The binder covers a mostly helical surface of the bacterial Gll1643 protein, where glutamates and small polar side chains lead into a loop bearing an arginine and a methionine.

Target sequence: MKKKKSSILEAVHKTARGLYEAEAIDQLTMRKFDVLCLPPVPELAPEQIKSIRETARMSQAVFAATLNTSTSTIQKWEVGQKKPSGPALKLLHLVKDRGVEILA

Starting antibody Fv: VH: QVQLQQWGAGLLKPSETLSLTCAVYGGSLKKKYLSWIRQPPGKGLEWIGEIYDLVNTRYNPSLKSRVTMSVDTSKNQFSLKVSSVTAADTAVYFCARGKSAESGMDVWGKGTTVTVSS VL: QSVLTQPPSASGTPGQRVSISCSGSSSNIGINAVWWYQQLPGTAPKLLIFADDKRPSGVPDRFSGSKSGTSASLAISGLRSEDEADYYCAAFDLSLNAVVFGTGTKVTVL

A model of the two together, with the target as the first chain:
């Protein structure tokens, strides 16, 4: 469901927002806090990646095409030889949370 | 190896709820496609729906408003309910299992004849 | 309206080759795996072909599947009397979010 956010980062973000609204820090500084407090994108285990694909009712080849990547990459993710990172990891979470239809 | 046994009431009156159960022997229900398919007398196969990995359901759009499928993990069983039956629901009902999106339904139950009286 | 269309019947004599077509669309056969099921009289269907052209263990190699574009074909070579059955193609349809079966083909051995 929703990504758990650190209670420390939530408190820091709230404090920074309050300082910004009180004009104690400027907009550039507030933007830096906004970025700093973004929740991390959690890793996905190989079995979770396979489950995302099977839930979408797709072969490895079709899933690879849908994500604009190679079948070899999907295979490596599902056996743990490679980990998705950056945009790919975010995209997998979007598919998991919203369904594959979001990519159409 | 993996075997499916199915049962349920075979004779229903219009408006009743059809309820069928399928037990899986020799295999796990996790990460599997558990399906129900029906075949009216003298006609072809009609897919009713599936559950993937215990919770992810899909139903035939023409039946979706009347169909519910469920799993009982403690008994290694999955079930079908079809509400508000009519004579058009008279058919042989099969349960089936698939291992992946590409594998198809590789294990089938023997079928349960359901007749809805007019 | 049927999503996957098959000829209603096909026939041959023992030893001949019989082919069964299955006509679909870009939302099913064009993008997804094709399955073939054999249903002998009075029995449950049995998986004959999966992933377009693969045979499960125990299915003789005289059964073969192929796919081109939005159409698929099942071929039975060396036709035998025990092949007399109904044959159904199937695929997942992305638009319907459902598995769809073909209209079925009765194969008769003359």
């Amino acid at each position: 469901m929703k990504k758990k956010k650190s209670s420390i980062l939530e408190a820091v973000h709230k404090t920074a927002r309050g300082l910004y609204e009180a004009e104690a820090i400027d907009q550039l500084t507030m933007r830096k806090f906004d970025v700093l407090c973004l929740p991390p994108v959690p890793e996905l285990a190989p079995e979770q990646i396979k489950s995302i694909r099977e839930t979408a009712r797709m072969s490895q080849a079709v899933f690879a095409a849908t994500l604009n990547t190679s079948t070899s990459t999907i295979q490596k993710w599902e056996v743990g030889q490679k980990k998705p990172s950056g945009p790919a990891l975010k995209l997998l979470h979007l598919v998991k949370d919203r369904g594959v239809e979001i990519l159409a | 190896q993996v075997q499916l046994q199915q049962w349920g009431a075979g004779l229903l009156k219009p408006s009743e709820t059809l309820s069928l159960t399928c037990a899986v022997y020799g295999g796990s229900l996790k990460k599997k496609y558990l399906s129900w398919i029906r075949q009216p007398p003298g006609k072809g196969l009609e897919w009713i729906g599936e559950i993937y990995d215990l919770v992810n359901t899909r139903y035939n759009p023409s039946l979706k408003s009347r169909v519910t499928m469920s799993v009982d993990t403690s008994k290694n069983q999955f079930s079908l309910k079809v509400s508000s039956v009519t004579a058009a629901d008279t058919a042989v009902y099969f349960c089936a299992r698939g291992k992946s999106a590409e594998s198809g339904m590789d294990v089938w139950g023997k079928g349960t004849t359901v007749t809805v009286s007019s | 309206q049927s999503v996957l269309t098959q000829p209603p019947s096909a026939s041959g004599t023992p030893g001949q080759r019989v082919s069964i077509s299955c006509s679909g669309s870009s939302s099913n056969i064009g993008i997804n795996a094709v399955w073939w099921y054999q249903q002998l009289p009075g029995t449950a269907p049995k998986l004959l072909i999966f992933a377009d052209d693969k045979r499960p263990s125990g299915v003789p190699d005289r059964f073969s599947g192929s796919k081109s574009g939005t159409s698929a074909s099942l071929a039975i070579s060396g036709l035998r009397s025990e092949d007399e059955a109904d044959y159904y193609c199937a695929a997942f349809d992305l638009s319907l979010n459902a598995v769809v079966f073909g209209t079925g083909t009765k194969v008769t051995v003359l």

All structures here are computed, and each outcome reflects a prediction about the interface rather than a measured affinity. Binder residues carry the prefix VH or VL, target residues have none, and numbering runs sequentially along each chain. Each candidate is made from and compared with the parent sequence, meaning the best design so far.

The first candidate, VH Glu50Tyr in CDR-H2, scores far below the parent sequence. The glutamate forms a salt bridge with Arg57, whereas the tyrosine variant cannot be placed reliably on the target. A bulky, neutral ring is probably a poor substitute for that negative charge.

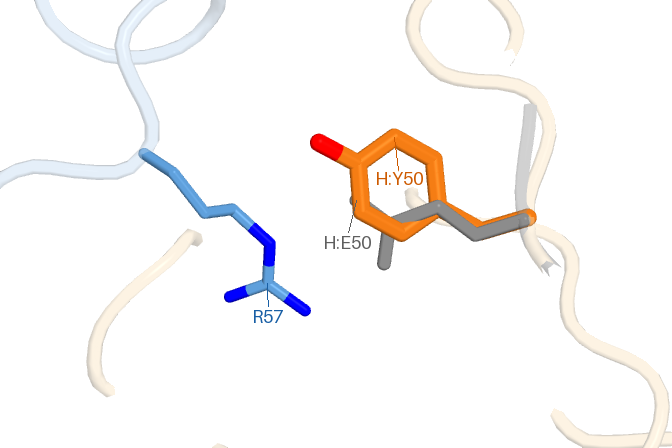
VH Glu50Tyr is overlaid on the parent pose beside Arg57, with the old side chain gray, the new one orange and the target blue. Dashes in these pictures mark polar contacts in a single prediction; only those that persist from model to model count as bonds in the text.

Together, VH Lys31Gly, VH Tyr52Phe and VH Ser100Thr, one in each heavy-chain CDR, are predicted to be harmless but bring no gain, so they are not kept. Glycine gives up only glancing contacts with Glu47 and Ser51, and threonine, like serine, grazes Glu54 and Arg57. Phenylalanine lies against Glu54 and Thr55 as tyrosine does, suggesting that the hydroxyl is dispensable here.

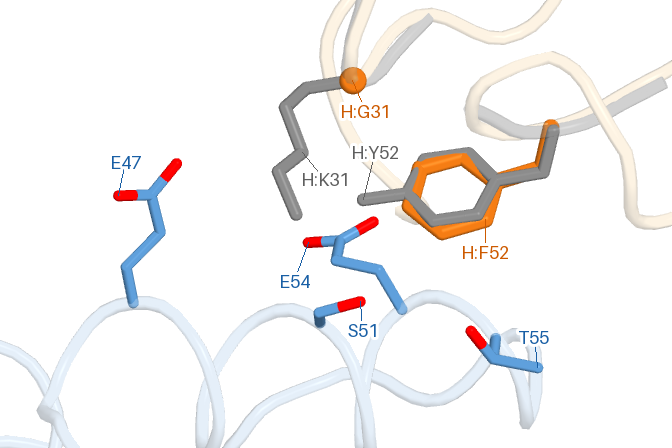
VH Tyr52Phe and VH Lys31Gly appear with Glu47, Ser51, Glu54 and Thr55.

VH Ser100Ile, in CDR-H3, scores level with the parent sequence. Isoleucine rests more fully against Glu54, but a hydrocarbon presumably offers a charged residue little.

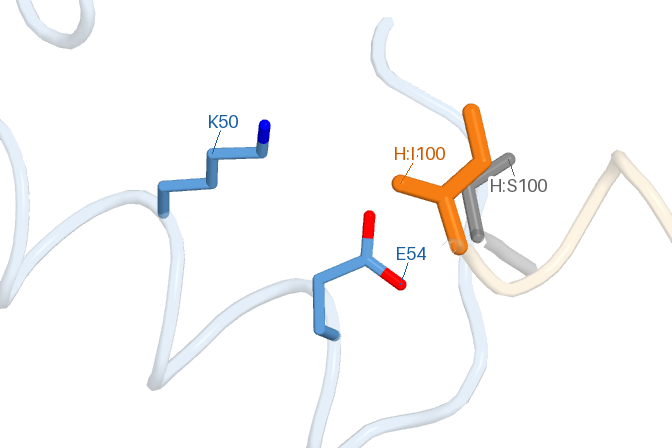
VH Ser100Ile is shown near Lys50 and Glu54.

In CDR-L1, VL Ile31Leu is neutral in silico. Isoleucine sits against Val62 while leucine only brushes it, so a snug fit there seems optional.

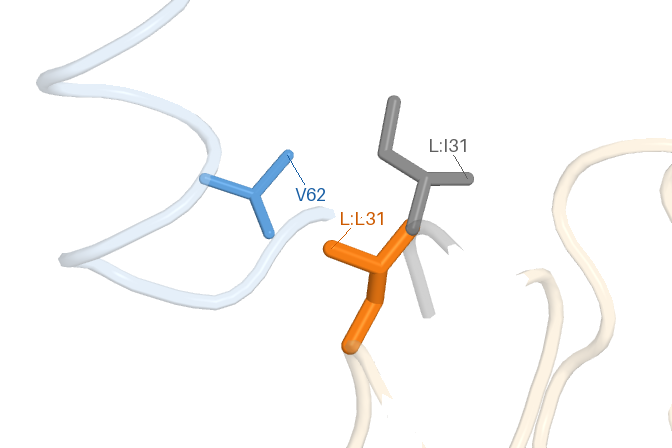
VL Ile31Leu is drawn beside Val62.

VH Glu102Asp, in CDR-H3, leaves the design about as likely to bind, by the model. The shorter side chain keeps its negative charge while loosening the contact with Ser59.

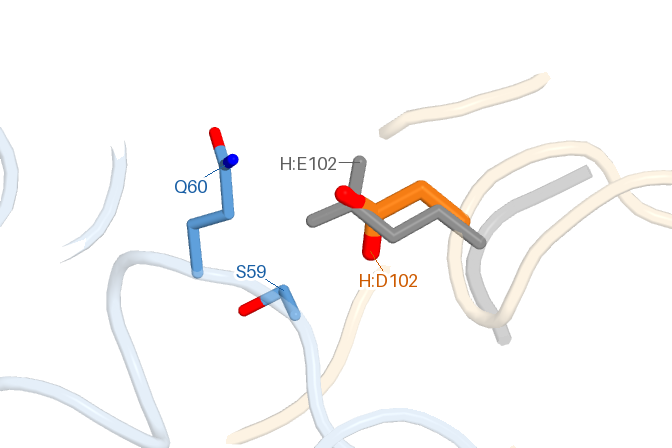
VH Glu102Asp appears with Ser59 and Gln60.

A candidate combining VH Tyr52Ile, VH Ser100Asn and VH Glu102Asp underperforms in silico. Its pose is too uncertain to reveal new contacts. Since the aspartate is harmless alone and VH position 100 tolerates other residues, suspicion falls on losing the aromatic ring against Glu54 and Thr55, although that replacement is not isolated.

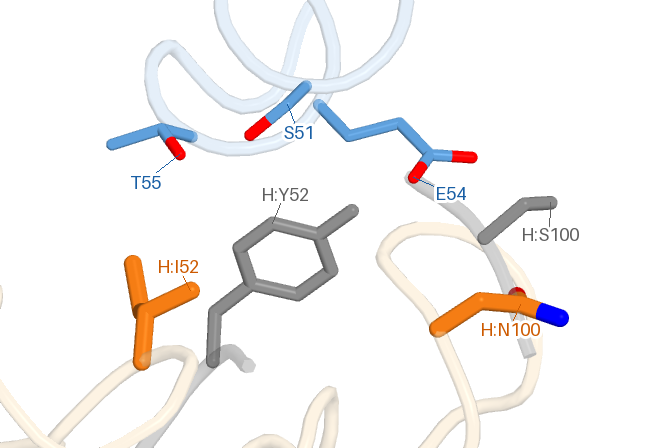
VH Tyr52Ile and VH Ser100Asn are shown with Ser51, Glu54 and Thr55.

VH Arg58Glu, in CDR-H2, is predicted to be very harmful. The original arginine lies against the similarly charged Arg57, so reversing its charge might look attractive. However, it also hydrogen-bonds to the Thr55 backbone. Glutamate cannot act as the donor in such a bond, which may explain why no dependable pose emerges.

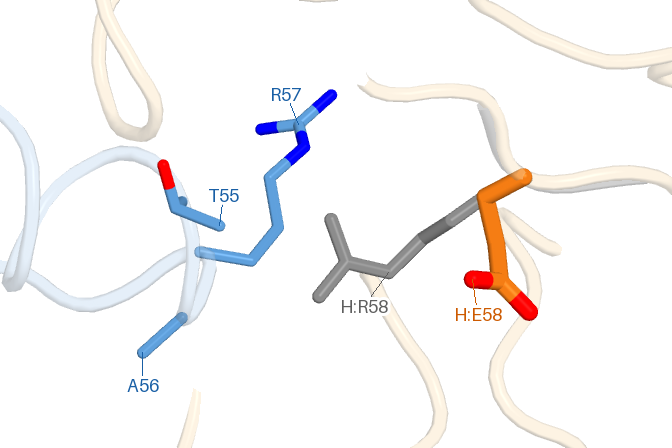
VH Arg58Glu is overlaid on the parent pose near Thr55, Ala56 and Arg57.

At the same position, VH Arg58Tyr scores below the parent sequence. Tyrosine removes the clash of charges with Arg57, yet the binder's placement becomes uncertain. Both results suggest that arginine's reach to the Thr55 backbone outweighs any repulsion.

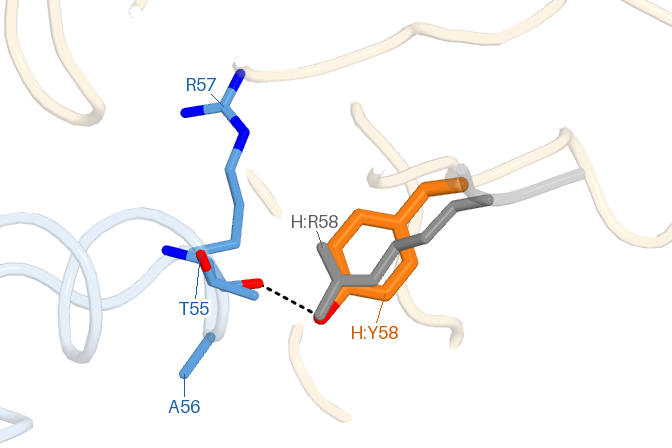
VH Arg58Tyr appears alongside Thr55, Ala56 and Arg57.

With VH Glu102Arg, the design is less likely to bind, by the model. Glutamate rests on Ser59, while the arginine variant has no trustworthy pose. Given that aspartate is tolerated, the added length or positive charge may be responsible.

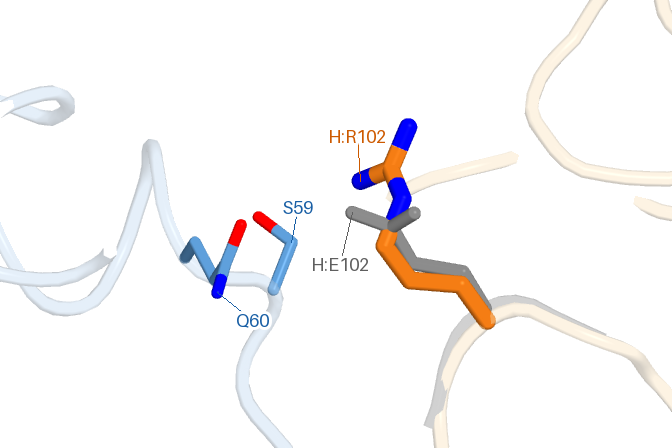
VH Glu102Arg is overlaid on the parent pose beside Ser59 and Gln60.

VH Ser100Lys scores about the same as the parent sequence. Lysine skims Glu54 and Arg57 as serine does, forming no salt bridge. VH Glu102 also loses its contact with Ser59, apparently at little cost.

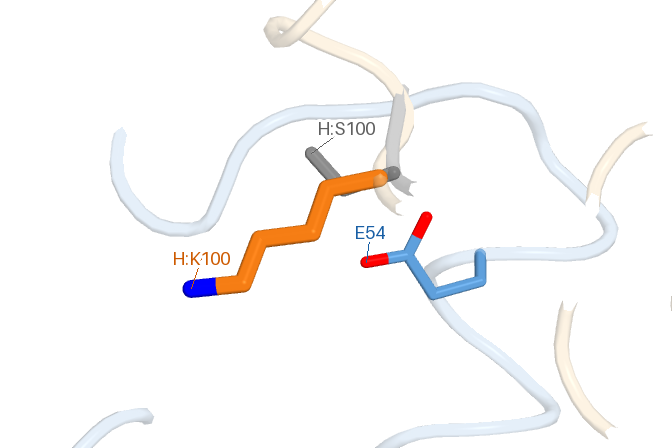
VH Ser100Lys is drawn with Glu54.

In CDR-H1, VH Tyr33Asp underperforms severely in silico. The tyrosine lies against Glu54 and Arg57 and hydrogen-bonds to both the backbone and side chain of Glu54. With aspartate, the model finds no convincing placement, plausibly because the ring is gone and a negative charge would face Glu54.

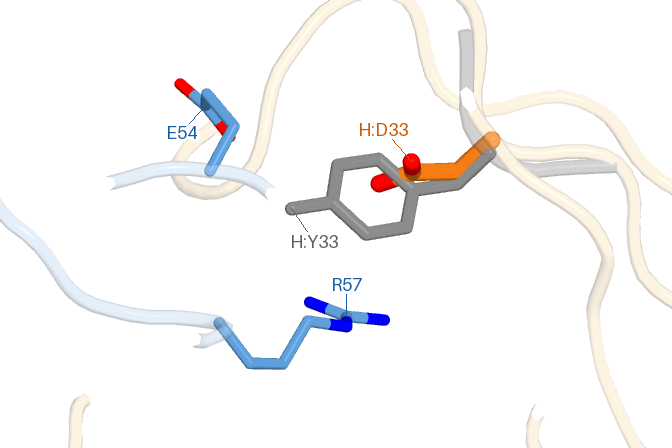
VH Tyr33Asp is overlaid on the parent pose with Glu54 and Arg57.

The combination of VH Ala101Pro, VL Ile31Leu and VL Val99Ile scores far above the starting design and becomes the parent sequence. In CDR-H3, alanine touches Met58 and makes backbone hydrogen bonds to Glu54 and Arg57. Proline, which lacks an amide hydrogen, keeps only the bond to Arg57, but its ring nestles against all three residues and may stiffen the loop. Meanwhile, VH Tyr52 takes over from VH Tyr33 in bonding to the Glu54 side chain.

VL Leu31 only brushes Val62, and VL Ile99 in CDR-L3 grazes Arg57 as valine does. Proline is therefore a plausible contributor, but the gain belongs to the three replacements as a group.

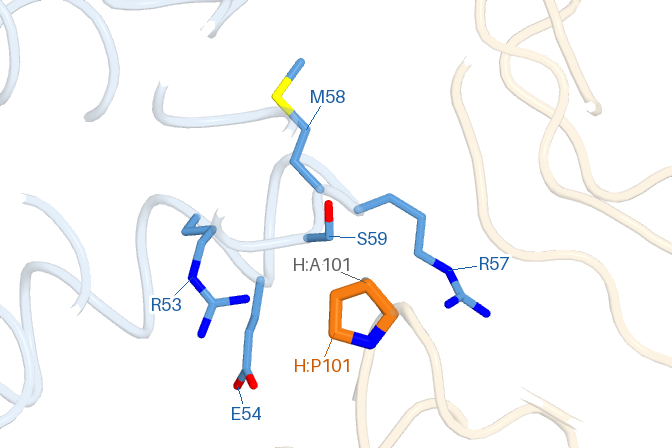
VH Ala101Pro is shown among Arg53, Glu54, Arg57, Met58 and Ser59.

On this background, VH Ser100Thr is predicted to be harmless, with no advantage to carry forward. Threonine keeps a faint contact with Arg57 but not Glu54. A salt bridge appears between VH Lys31 and Glu47, a reminder that an extra contact need not improve a design.

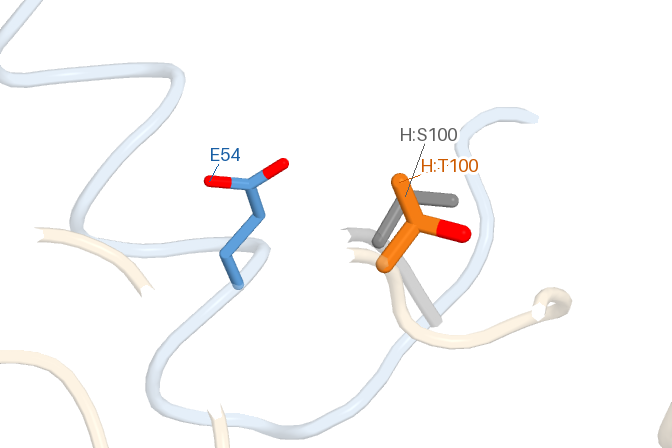
VH Ser100Thr appears beside Glu54.

Introducing VH Leu34Trp, VH Leu54Gly and VH Pro101Ala together gives a candidate that scores below the parent sequence. VH positions 34 and 54 make no lasting target contact before or after. Alanine regains its backbone bond to Glu54 but loses proline's packing there, and the bond to the Glu54 side chain passes back from VH Tyr52 to VH Tyr33. This fits a useful role for proline, though the other replacements could act indirectly through loop shape.

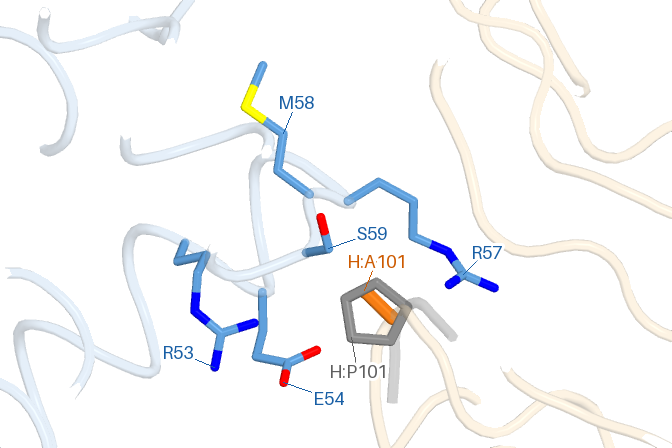
VH Pro101Ala is drawn with Arg53, Glu54, Arg57, Met58 and Ser59.

VL Val99Ile remains in the parent sequence, and the further replacement VL Ile99Trp makes binding far less likely, by the model. Tryptophan presses against Arg57, which isoleucine only grazes, while VH Arg58 parts from Arg57 and VH Pro101 from Glu54. A new salt bridge from VH Lys31 to Glu54 and contact between VL Leu94 and Met58 do not compensate. The large ring seems to crowd the arrangement around Arg57.

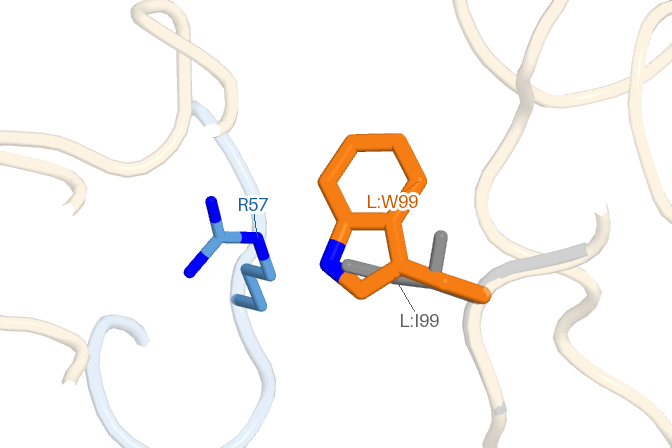
VL Ile99Trp is shown near Arg57, with the parent binder overlaid on the new pose.

Also in CDR-L3, VL Phe92Ser outperforms the parent sequence by a wide margin in silico and is kept. Phenylalanine leans on Arg57, whereas serine just reaches Ala56, and the binder shifts. VH Lys31 gains salt bridges to Glu47 and Glu54, and VH Asn56 hydrogen-bonds to Ser51. In exchange, VH Arg58 stops packing against Arg57, and VH Pro101 loses its bond to Arg57 and its contact with Met58. Removing the ring probably frees the binder to settle into a better overall fit.

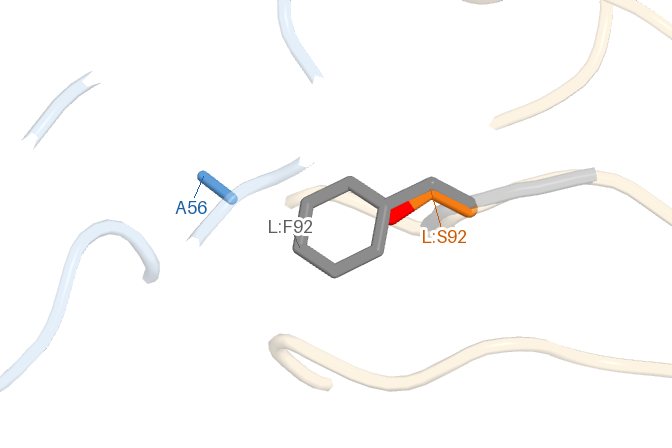
VL Phe92Ser is shown near Ala56, with the parent binder overlaid on the new pose.

The best design thus carries VH Ala101Pro, VL Ile31Leu, VL Phe92Ser and VL Val99Ile. It scores far above the start, and its interface is predicted with confidence.

Final sequence: VH: QVQLQQWGAGLLKPSETLSLTCAVYGGSLKKKYLSWIRQPPGKGLEWIGEIYDLVNTRYNPSLKSRVTMSVDTSKNQFSLKVSSVTAADTAVYFCARGKSPESGMDVWGKGTTVTVSS VL: QSVLTQPPSASGTPGQRVSISCSGSSSNIGLNAVWWYQQLPGTAPKLLIFADDKRPSGVPDRFSGSKSGTSASLAISGLRSEDEADYYCAASDLSLNAIVFGTGTKVTVL

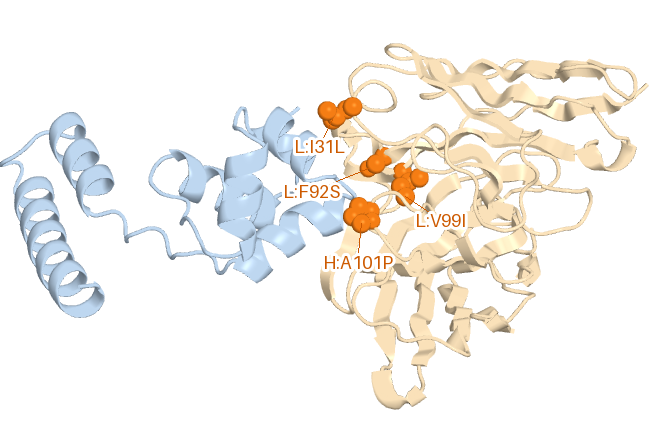
The final complex shows the target in pale blue and the binder in pale orange, with side chains that differ from the start as orange spheres.

The predictions favor a binder built around Glu54, Thr55 and Arg57. That means an acidic VH Glu50 to pair with Arg57, VH Tyr33 to pack and hydrogen-bond at Glu54, VH Arg58 to reach the Thr55 backbone, and probably an aromatic ring at VH position 52 and proline at VH position 101. In the light chain, they favor a small residue such as serine at position 92 and a modest aliphatic one at 99.

In the final model, VH Lys31 and VH Asn56 add polar contacts and VL Trp35 flanks Arg57. VL Leu31 covers Val62 and Thr66, VL Leu94 meets Val100 and Ala104, and VL Asn97 hydrogen-bonds to Glu101, although the separate value of these contacts is untested. VH position 100 accepts varied side chains in the earlier poses. The changes to avoid are stripping VH positions 33, 50 or 58 of their chemistry, placing arginine at VH position 102, and crowding Arg57 with large rings from CDR-L3.